The target was a DUF1573 domain-containing protein from Flavobacteriaceae, and the sequence used may represent just one domain of it. The binding site consisted mostly of loops, together with a few strand residues.

Target sequence: MKTYISIIIFMLAGLGTITAQNAAKFEFKAEVIDYGDIQKGSDGTQIFTFKNIGDSPLIIENVYSSCGCTVPTWTKSAVAPGKSGEIKVKYDTDIVGPIRRTITIYSNADESPKAIKIKGRVMEPIN

The binder was a nanobody (VHH), numbered here sequentially along its chain rather than by an antibody scheme.

Starting nanobody: QVQLQESGGGLVQAGGSLRLSCAASGNISSIFMAGWYRQAPGKEREFVASITGSGITVYADSVKGRFTISRDNAKNTVYLQMNSLKPEDTAVYYCAVNAVLRGAPLPEGRYWGQGTQVTVSS

The two are predicted to dock like this:
């Protein structure tokens, strides 16, 4: 009965040091979207568009946001090399004050997790 | 810390089958994305297959229909069933996972195994 246990014992440099090449890879049109100054209660929706510039299909497992964002909607199907996908985020514009939030993307891409950001300010009503 | 231990590699004749396993151990609360990659001598590492936490699978064109990735979340283990093996499949196979460490809010980066050799003779 042959086992490969001896192969494992000899190799101590199991660093997994290697960043995967030829993986799926994000190219975002913009990694930061600035709302600017917006009114309380306005539409807080922003869309991040990305292209898969890698050599393998890109699949997003999950997208997380810091507090104040609603759950993002994103392209659920695999994005083939050279094709594009979207991540839609919605900020709660009933929260007056500065907008500063990070959206974290878990995927099979070379960089995972991947961070994208929103910034801006929700203004108080004048009256 | 997370350690990934691949097993199941070896020498097999063309047309044969192997099943690779990747057991994750350490201070892990969960595994999200998992995948298999391979590197032949003198070539860049290439993507083979991936699977989400919910079970959605993606395959490279070169292995589609022959390889099946699966996972057992209770055992923190990822599998690659390789059928109809070809000499072109000869490579070191690496598993990779995104894992959430116990006490951490979100995982950072990707964890890799040491690799297991698969050799397919003609």

All structures and effects on binding came from computation, not from experiment. Each mutant carried one substitution and was compared with the parent sequence, meaning the best design up to that point.

## M33→Y

Binder M33, in CDR1, lay against target E61, S107 and N108, with its backbone hydrogen-bonded to E61. Modeling suggested that, upon M33→Y, the binder lost much of its affinity, and methionine stayed. The mutant could not be placed reliably on the target. A rigid ring probably did not fit where a flexible chain had.

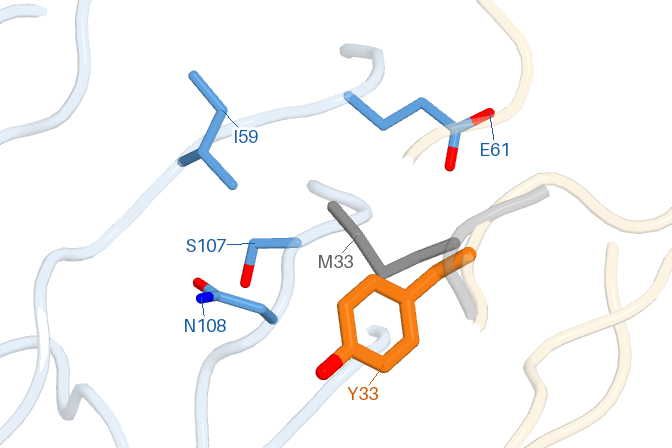
M33→Y laid onto the parent pose near target I59, E61, S107 and N108, with the old side chain gray, the new one orange and target residues blue. Throughout, dashed lines are the polar contacts of just the one model drawn; some don't hold up in repeat predictions, and the text doesn't count them.

## I56→L

Binder I56, in CDR2, rested on target I59. As far as predicted binding went, I56→L was neutral, so isoleucine was kept. Leucine touched I59 too, suggesting that this hydrophobic contact was indifferent to where the side chain branched.

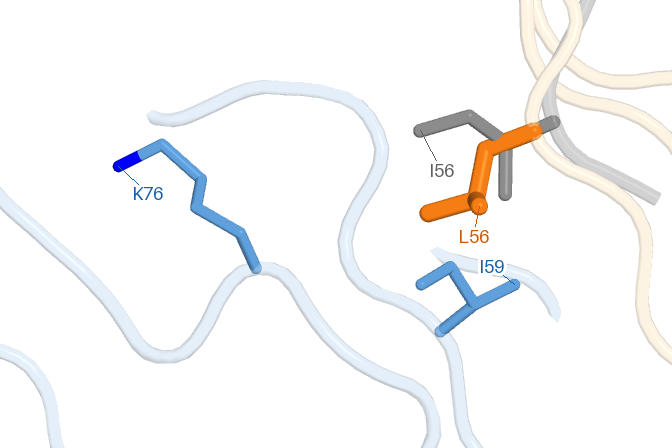
I56→L beside target I59 and K76.

## L106→W

Binder L106, in CDR3, leaned on the ring of target Y64. Predicted binding with L106→W worsened sharply, and the substitution was dropped. No dependable pose emerged, perhaps because the indole was too bulky for the space beside Y64.

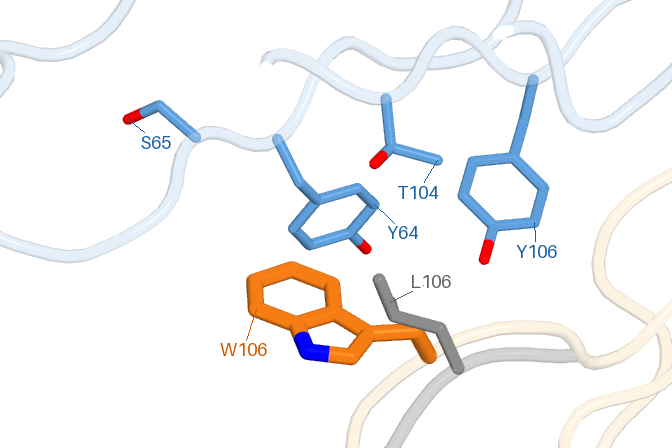
L106→W laid onto the parent pose near target Y64, S65, T104 and Y106.

## S50→Y

Binder S50, in CDR2, formed a hydrogen bond with target N108. Modeling suggested that S50→Y cost the binder affinity, so serine remained. The mutant's placement was uncertain. Tyrosine also offered a hydroxyl, but on a much larger side chain that may have crowded the interface.

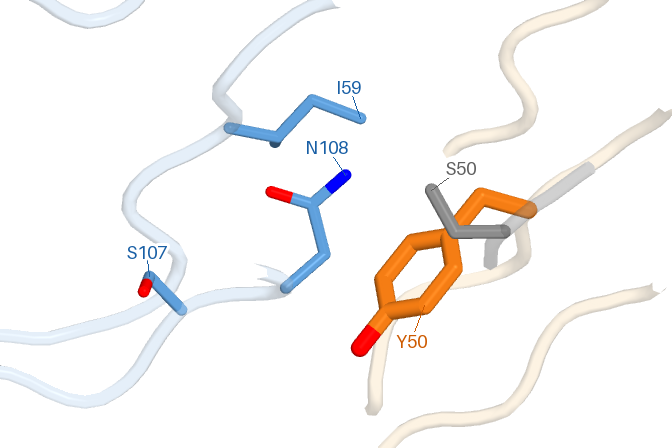
S50→Y near target I59, S107 and N108.

## N98→F

Binder N98, in CDR3, only grazed target S107 and S112. As far as computed binding went, N98→F was strongly beneficial, and this mutant became the parent sequence. The phenyl ring settled against target Y106 and S112, probably filling space that asparagine had left open. The gain came despite the loss of the hydrogen bond between binder S50 and target N108.

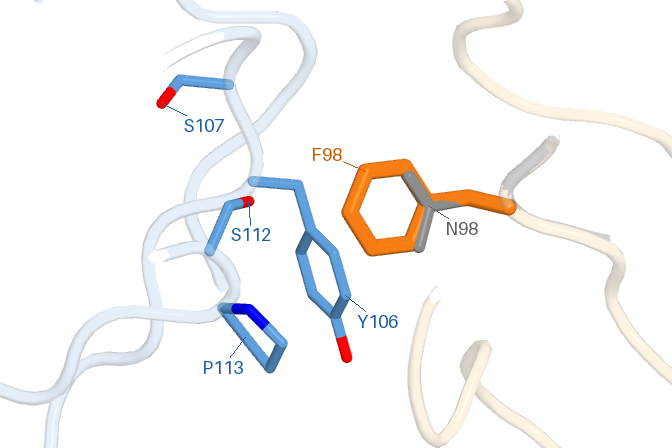
N98→F near target Y106, S107, S112 and P113, with the old binder laid onto the new pose.

## G53→S

Binder G53, in CDR2, hydrogen-bonded to target E61 through its backbone. Predicted binding with G53→S improved, and the serine joined F98 in the parent sequence. The backbone bond survived, and the new hydroxyl also bonded to E61. A small donor next to a carboxylate was the likely source of the gain.

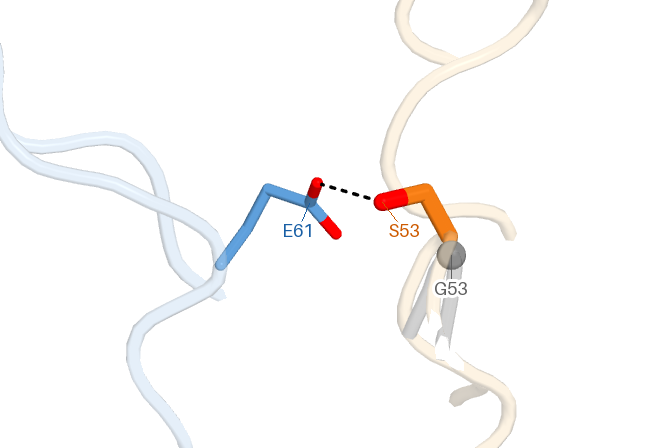
G53→S beside target E61.

## S50→R

Binder S50 by now only brushed target N108. Modeling suggested that, upon S50→R, affinity fell steeply, and the parent sequence stood. The mutant had no trustworthy pose. Since tyrosine had also fared poorly and serine's hydrogen bond had proved dispensable, small size seemed to be what mattered here.

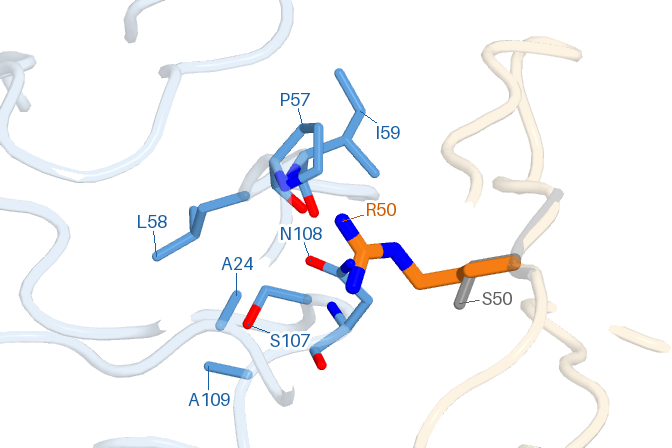
S50→R laid onto the parent pose near target P57, I59, S107 and N108.

## S53→F

Binder S53 engaged target E61 through both its backbone and its hydroxyl. For predicted binding, S53→F was detrimental, and serine was retained. Only the backbone bond remained, and the binder shifted on the target. The ring could not donate a hydrogen bond to the carboxylate, and its bulk may have caused the shift.

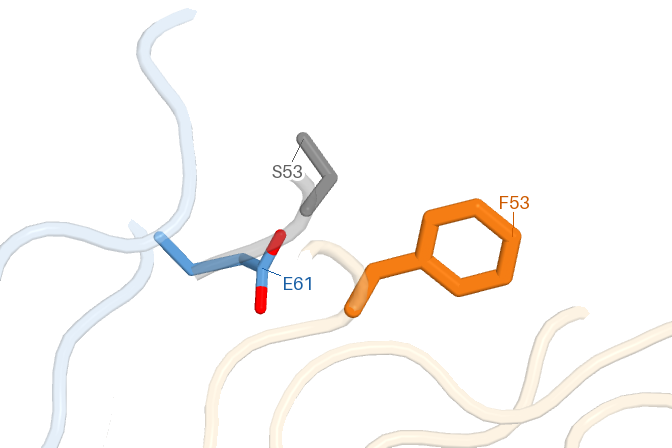
S53→F beside target E61.

## F32→Y

Binder F32, in CDR1, lay against target E61 and Y64. Computed binding with F32→Y worsened greatly, so the mutant was set aside. Tyrosine kept those contacts and added a hydrogen bond to Y64, while binder L106 lost touch with target Y106. The longer side chain may have disturbed CDR3 packing, though the contacts did not readily explain so large a drop.

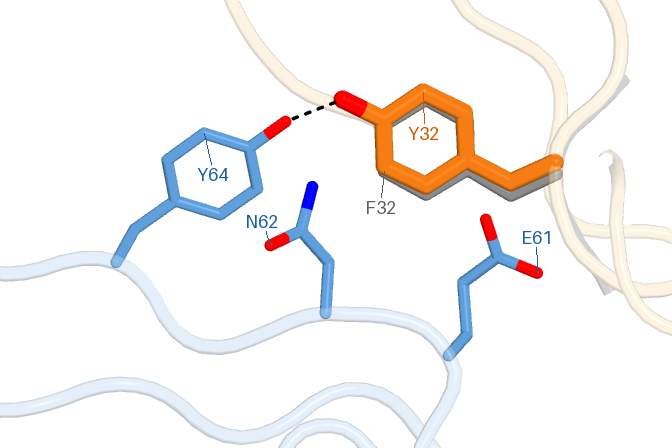
F32→Y near target E61, N62 and Y64.

## V58→R

Binder V58, in CDR2, sat on target P57 and I59. Modeling suggested that V58→R removed much of the binder's affinity, and valine stayed. No convincing complex was found. A long, charged side chain was probably a poor match for this nonpolar patch.

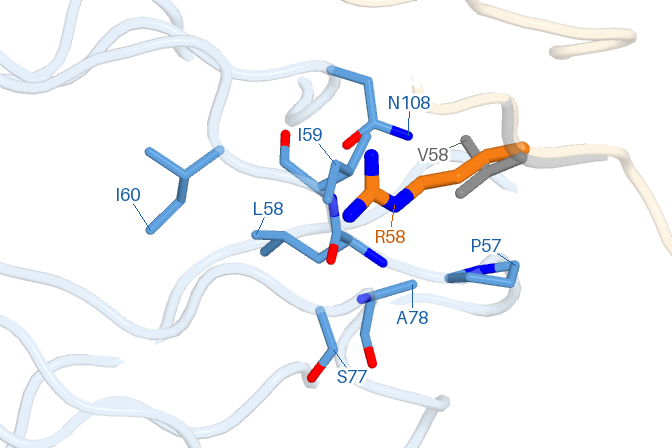
V58→R laid onto the parent pose near target P57, I59, A78 and N108.

## F32→L

The parent sequence still had binder F32 against target E61 and Y64. As far as predicted binding went, F32→L was beneficial, and it was carried forward with S53 and F98. Leucine touched E61 but no longer Y64, so added contact did not account for the gain. The order of leucine over phenylalanine over tyrosine hinted that less bulk suited this spot.

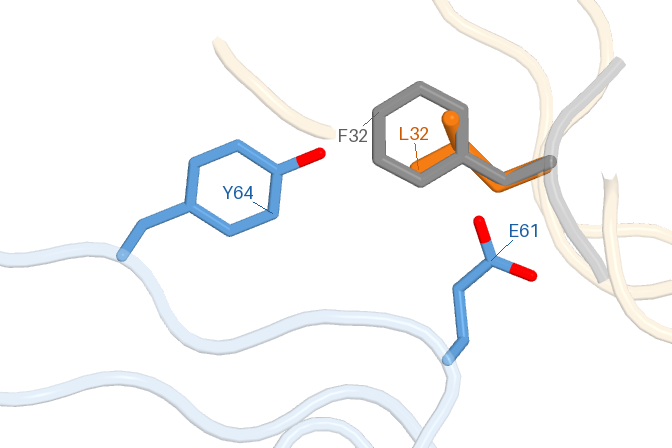
F32→L near target E61 and Y64.

## F98→Y

Binder F98 rested against target Y106 and S112. Predicted binding with F98→Y worsened, and phenylalanine was kept. Tyrosine preserved that packing, reached target P113, and hydrogen-bonded to the target's S107 backbone and to the backbone and side chain of its S112. Binder P107 gained contact with target Y64, but binder T52 and L106 parted from target E61 and Y106, respectively. Accommodating the hydroxyl may have cost more than its bonds returned.

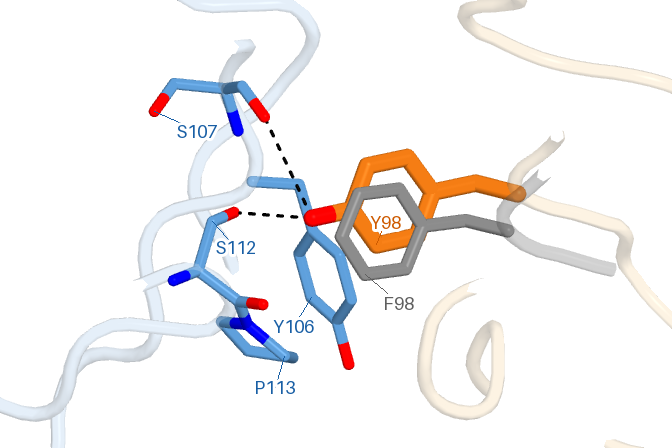
F98→Y near target Y106, S107, S112 and P113.

## S53→V

The backbone and hydroxyl of binder S53 were both bonded to target E61. Modeling suggested that, upon S53→V, the binder lost affinity, so serine remained. Valine kept the backbone bond but offered E61 only nonpolar contact. Binder P107 gained contact with target Y64 and binder R110 bonded to the target's S107 backbone, while binder T52 and L106 left target E61 and Y106. As with phenylalanine, the missing hydroxyl was the likely cause.

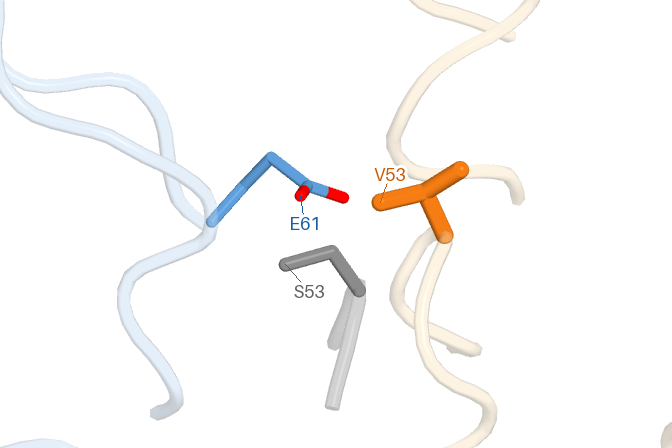
S53→V beside target E61.

## Y59→F

Binder Y59, in CDR2, made only glancing contact with target S56 and P57. In terms of computed binding, Y59→F was neutral, and the parent sequence was unchanged. Phenylalanine stayed just as peripheral, so the hydroxyl apparently contributed little.

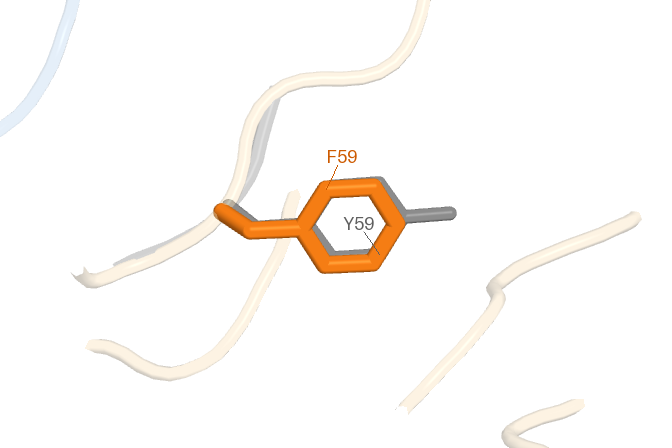
Y59→F, with no target residue close enough to be drawn.

## M33→K

Binder M33 now nestled among target I59, E61, S107 and N108, its backbone still bonded to E61. Predicted binding with M33→K worsened drastically, and the mutant was discarded. It could not be positioned with any certainty. Lysine might have paired with E61, but burying its charge was probably costly. Together with the tyrosine result, this pointed to a need for a side chain both flexible and uncharged.

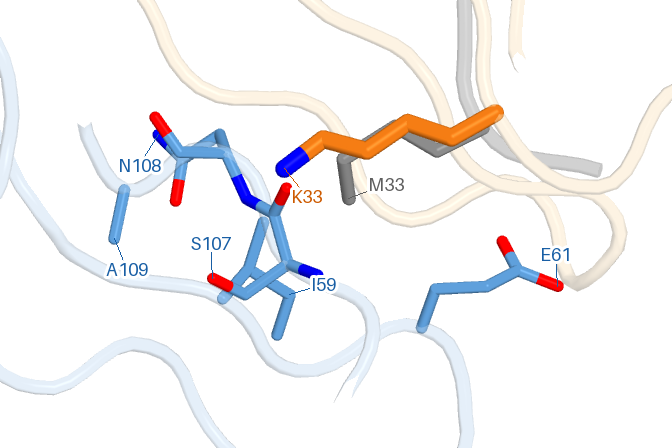
M33→K laid onto the parent pose near target I59, E61, S107 and N108.

## I56→V

Binder I56 still lay on target I59. Modeling suggested that, upon I56→V, the binder retained its affinity, and isoleucine was left in place. The shorter valine also reached I59. As with leucine, a modest aliphatic side chain seemed to suffice.

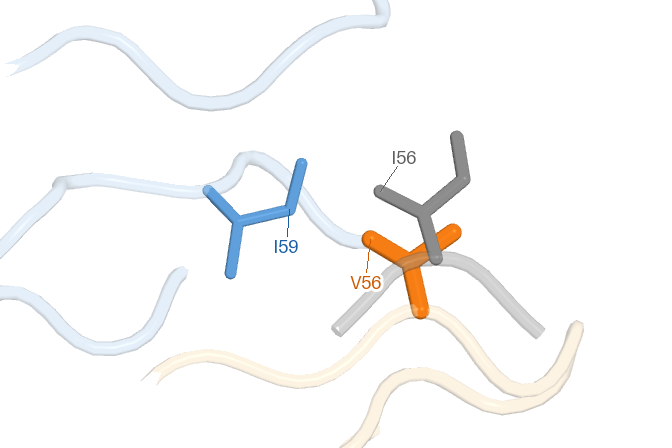
I56→V beside target I59.

## R110→G

Binder R110, in CDR3, hydrogen-bonded to the backbone of target A109. As far as predicted binding went, R110→G was highly detrimental, so arginine stayed. The mutant yielded no reliable pose. Glycine removed the side chain that had reached the target loop and may also have loosened CDR3, and these effects could not be separated.

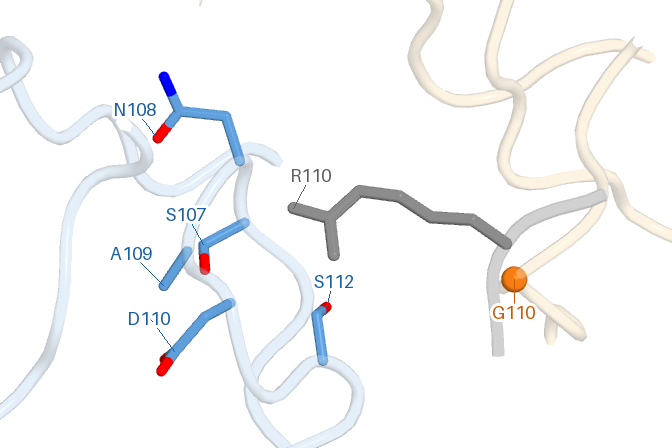
R110→G near target S107, N108, A109, D110 and S112.

## F98→L

The ring of binder F98 contacted target Y106 and S112. Computed binding with F98→L worsened, and the substitution was not adopted. Leucine touched Y106 but not S112, probably filling the space less completely. Binder P107 met target Y64 and binder R110 bonded to the target's S107 backbone, but the framework loosened its hold: binder E46 lost target Q21 and N22, and binder F47 lost its backbone bond to Q21.

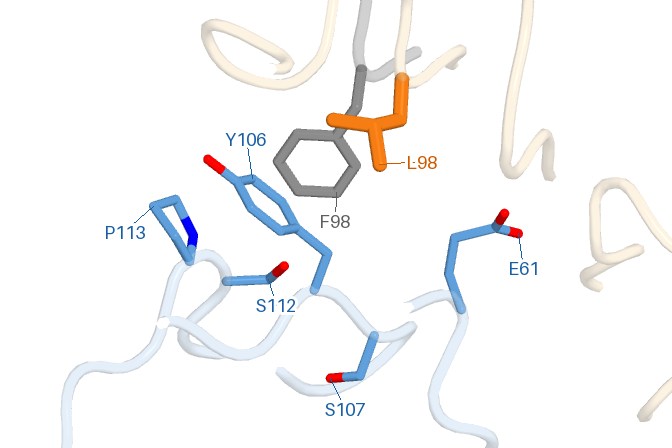
F98→L near target E61, Y106, S107, S112 and P113.

## The best design and the target's preferences

The best design combined F32→L, G53→S and N98→F. It was predicted to bind far better than the starting nanobody, with a confidently modeled interface.

Final nanobody: QVQLQESGGGLVQAGGSLRLSCAASGNISSILMAGWYRQAPGKEREFVASITSSGITVYADSVKGRFTISRDNAKNTVYLQMNSLKPEDTAVYYCAVFAVLRGAPLPEGRYWGQGTQVTVSS

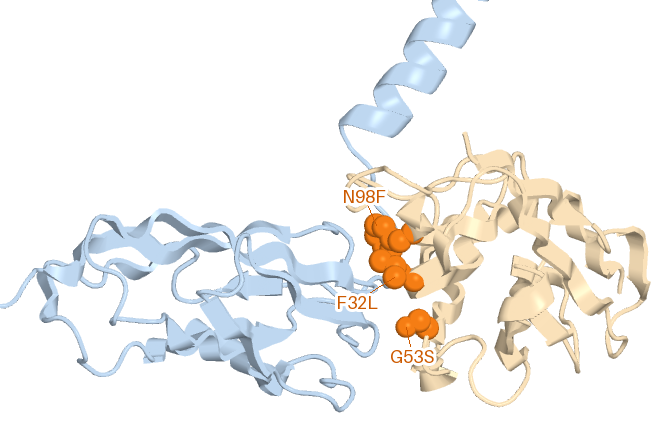
The whole final complex, with the target pale blue, the binder pale orange and the side chains that differ from the start as orange spheres.

In the final model, target E61 was a hub for binder L32, M33, T52 and S53, while target Y106 was met by binder F98, L106 and P107. Binder framework residues Y37, E44 to F47 and W112 lay along target I18 to A23, although no substitution tested them.

Around target E61, the predictions favored a small hydrogen-bond donor at binder position 53, flexible and uncharged methionine at 33, and leucine over an aromatic ring at 32. Against target Y106 and S112, they favored a plain phenyl ring at binder position 98. They also favored keeping the binder's small S50, its V58 on target P57 and I59, its L106 on target Y64 and Y106, and its R110 within reach of the target backbone. Binder position 56 accepted each aliphatic residue tried, and 59 accepted phenylalanine as well as tyrosine.

The predictions argued against extra bulk at binder positions 32, 33, 50 and 106, positive charge at 33, 50 and 58, nonpolar side chains at 53, and glycine at 110. Extra hydrogen bonds were no guarantee of better predicted binding: they helped with serine at 53, but the tyrosines at 32 and 98 formed them and fared worse as packing was lost elsewhere.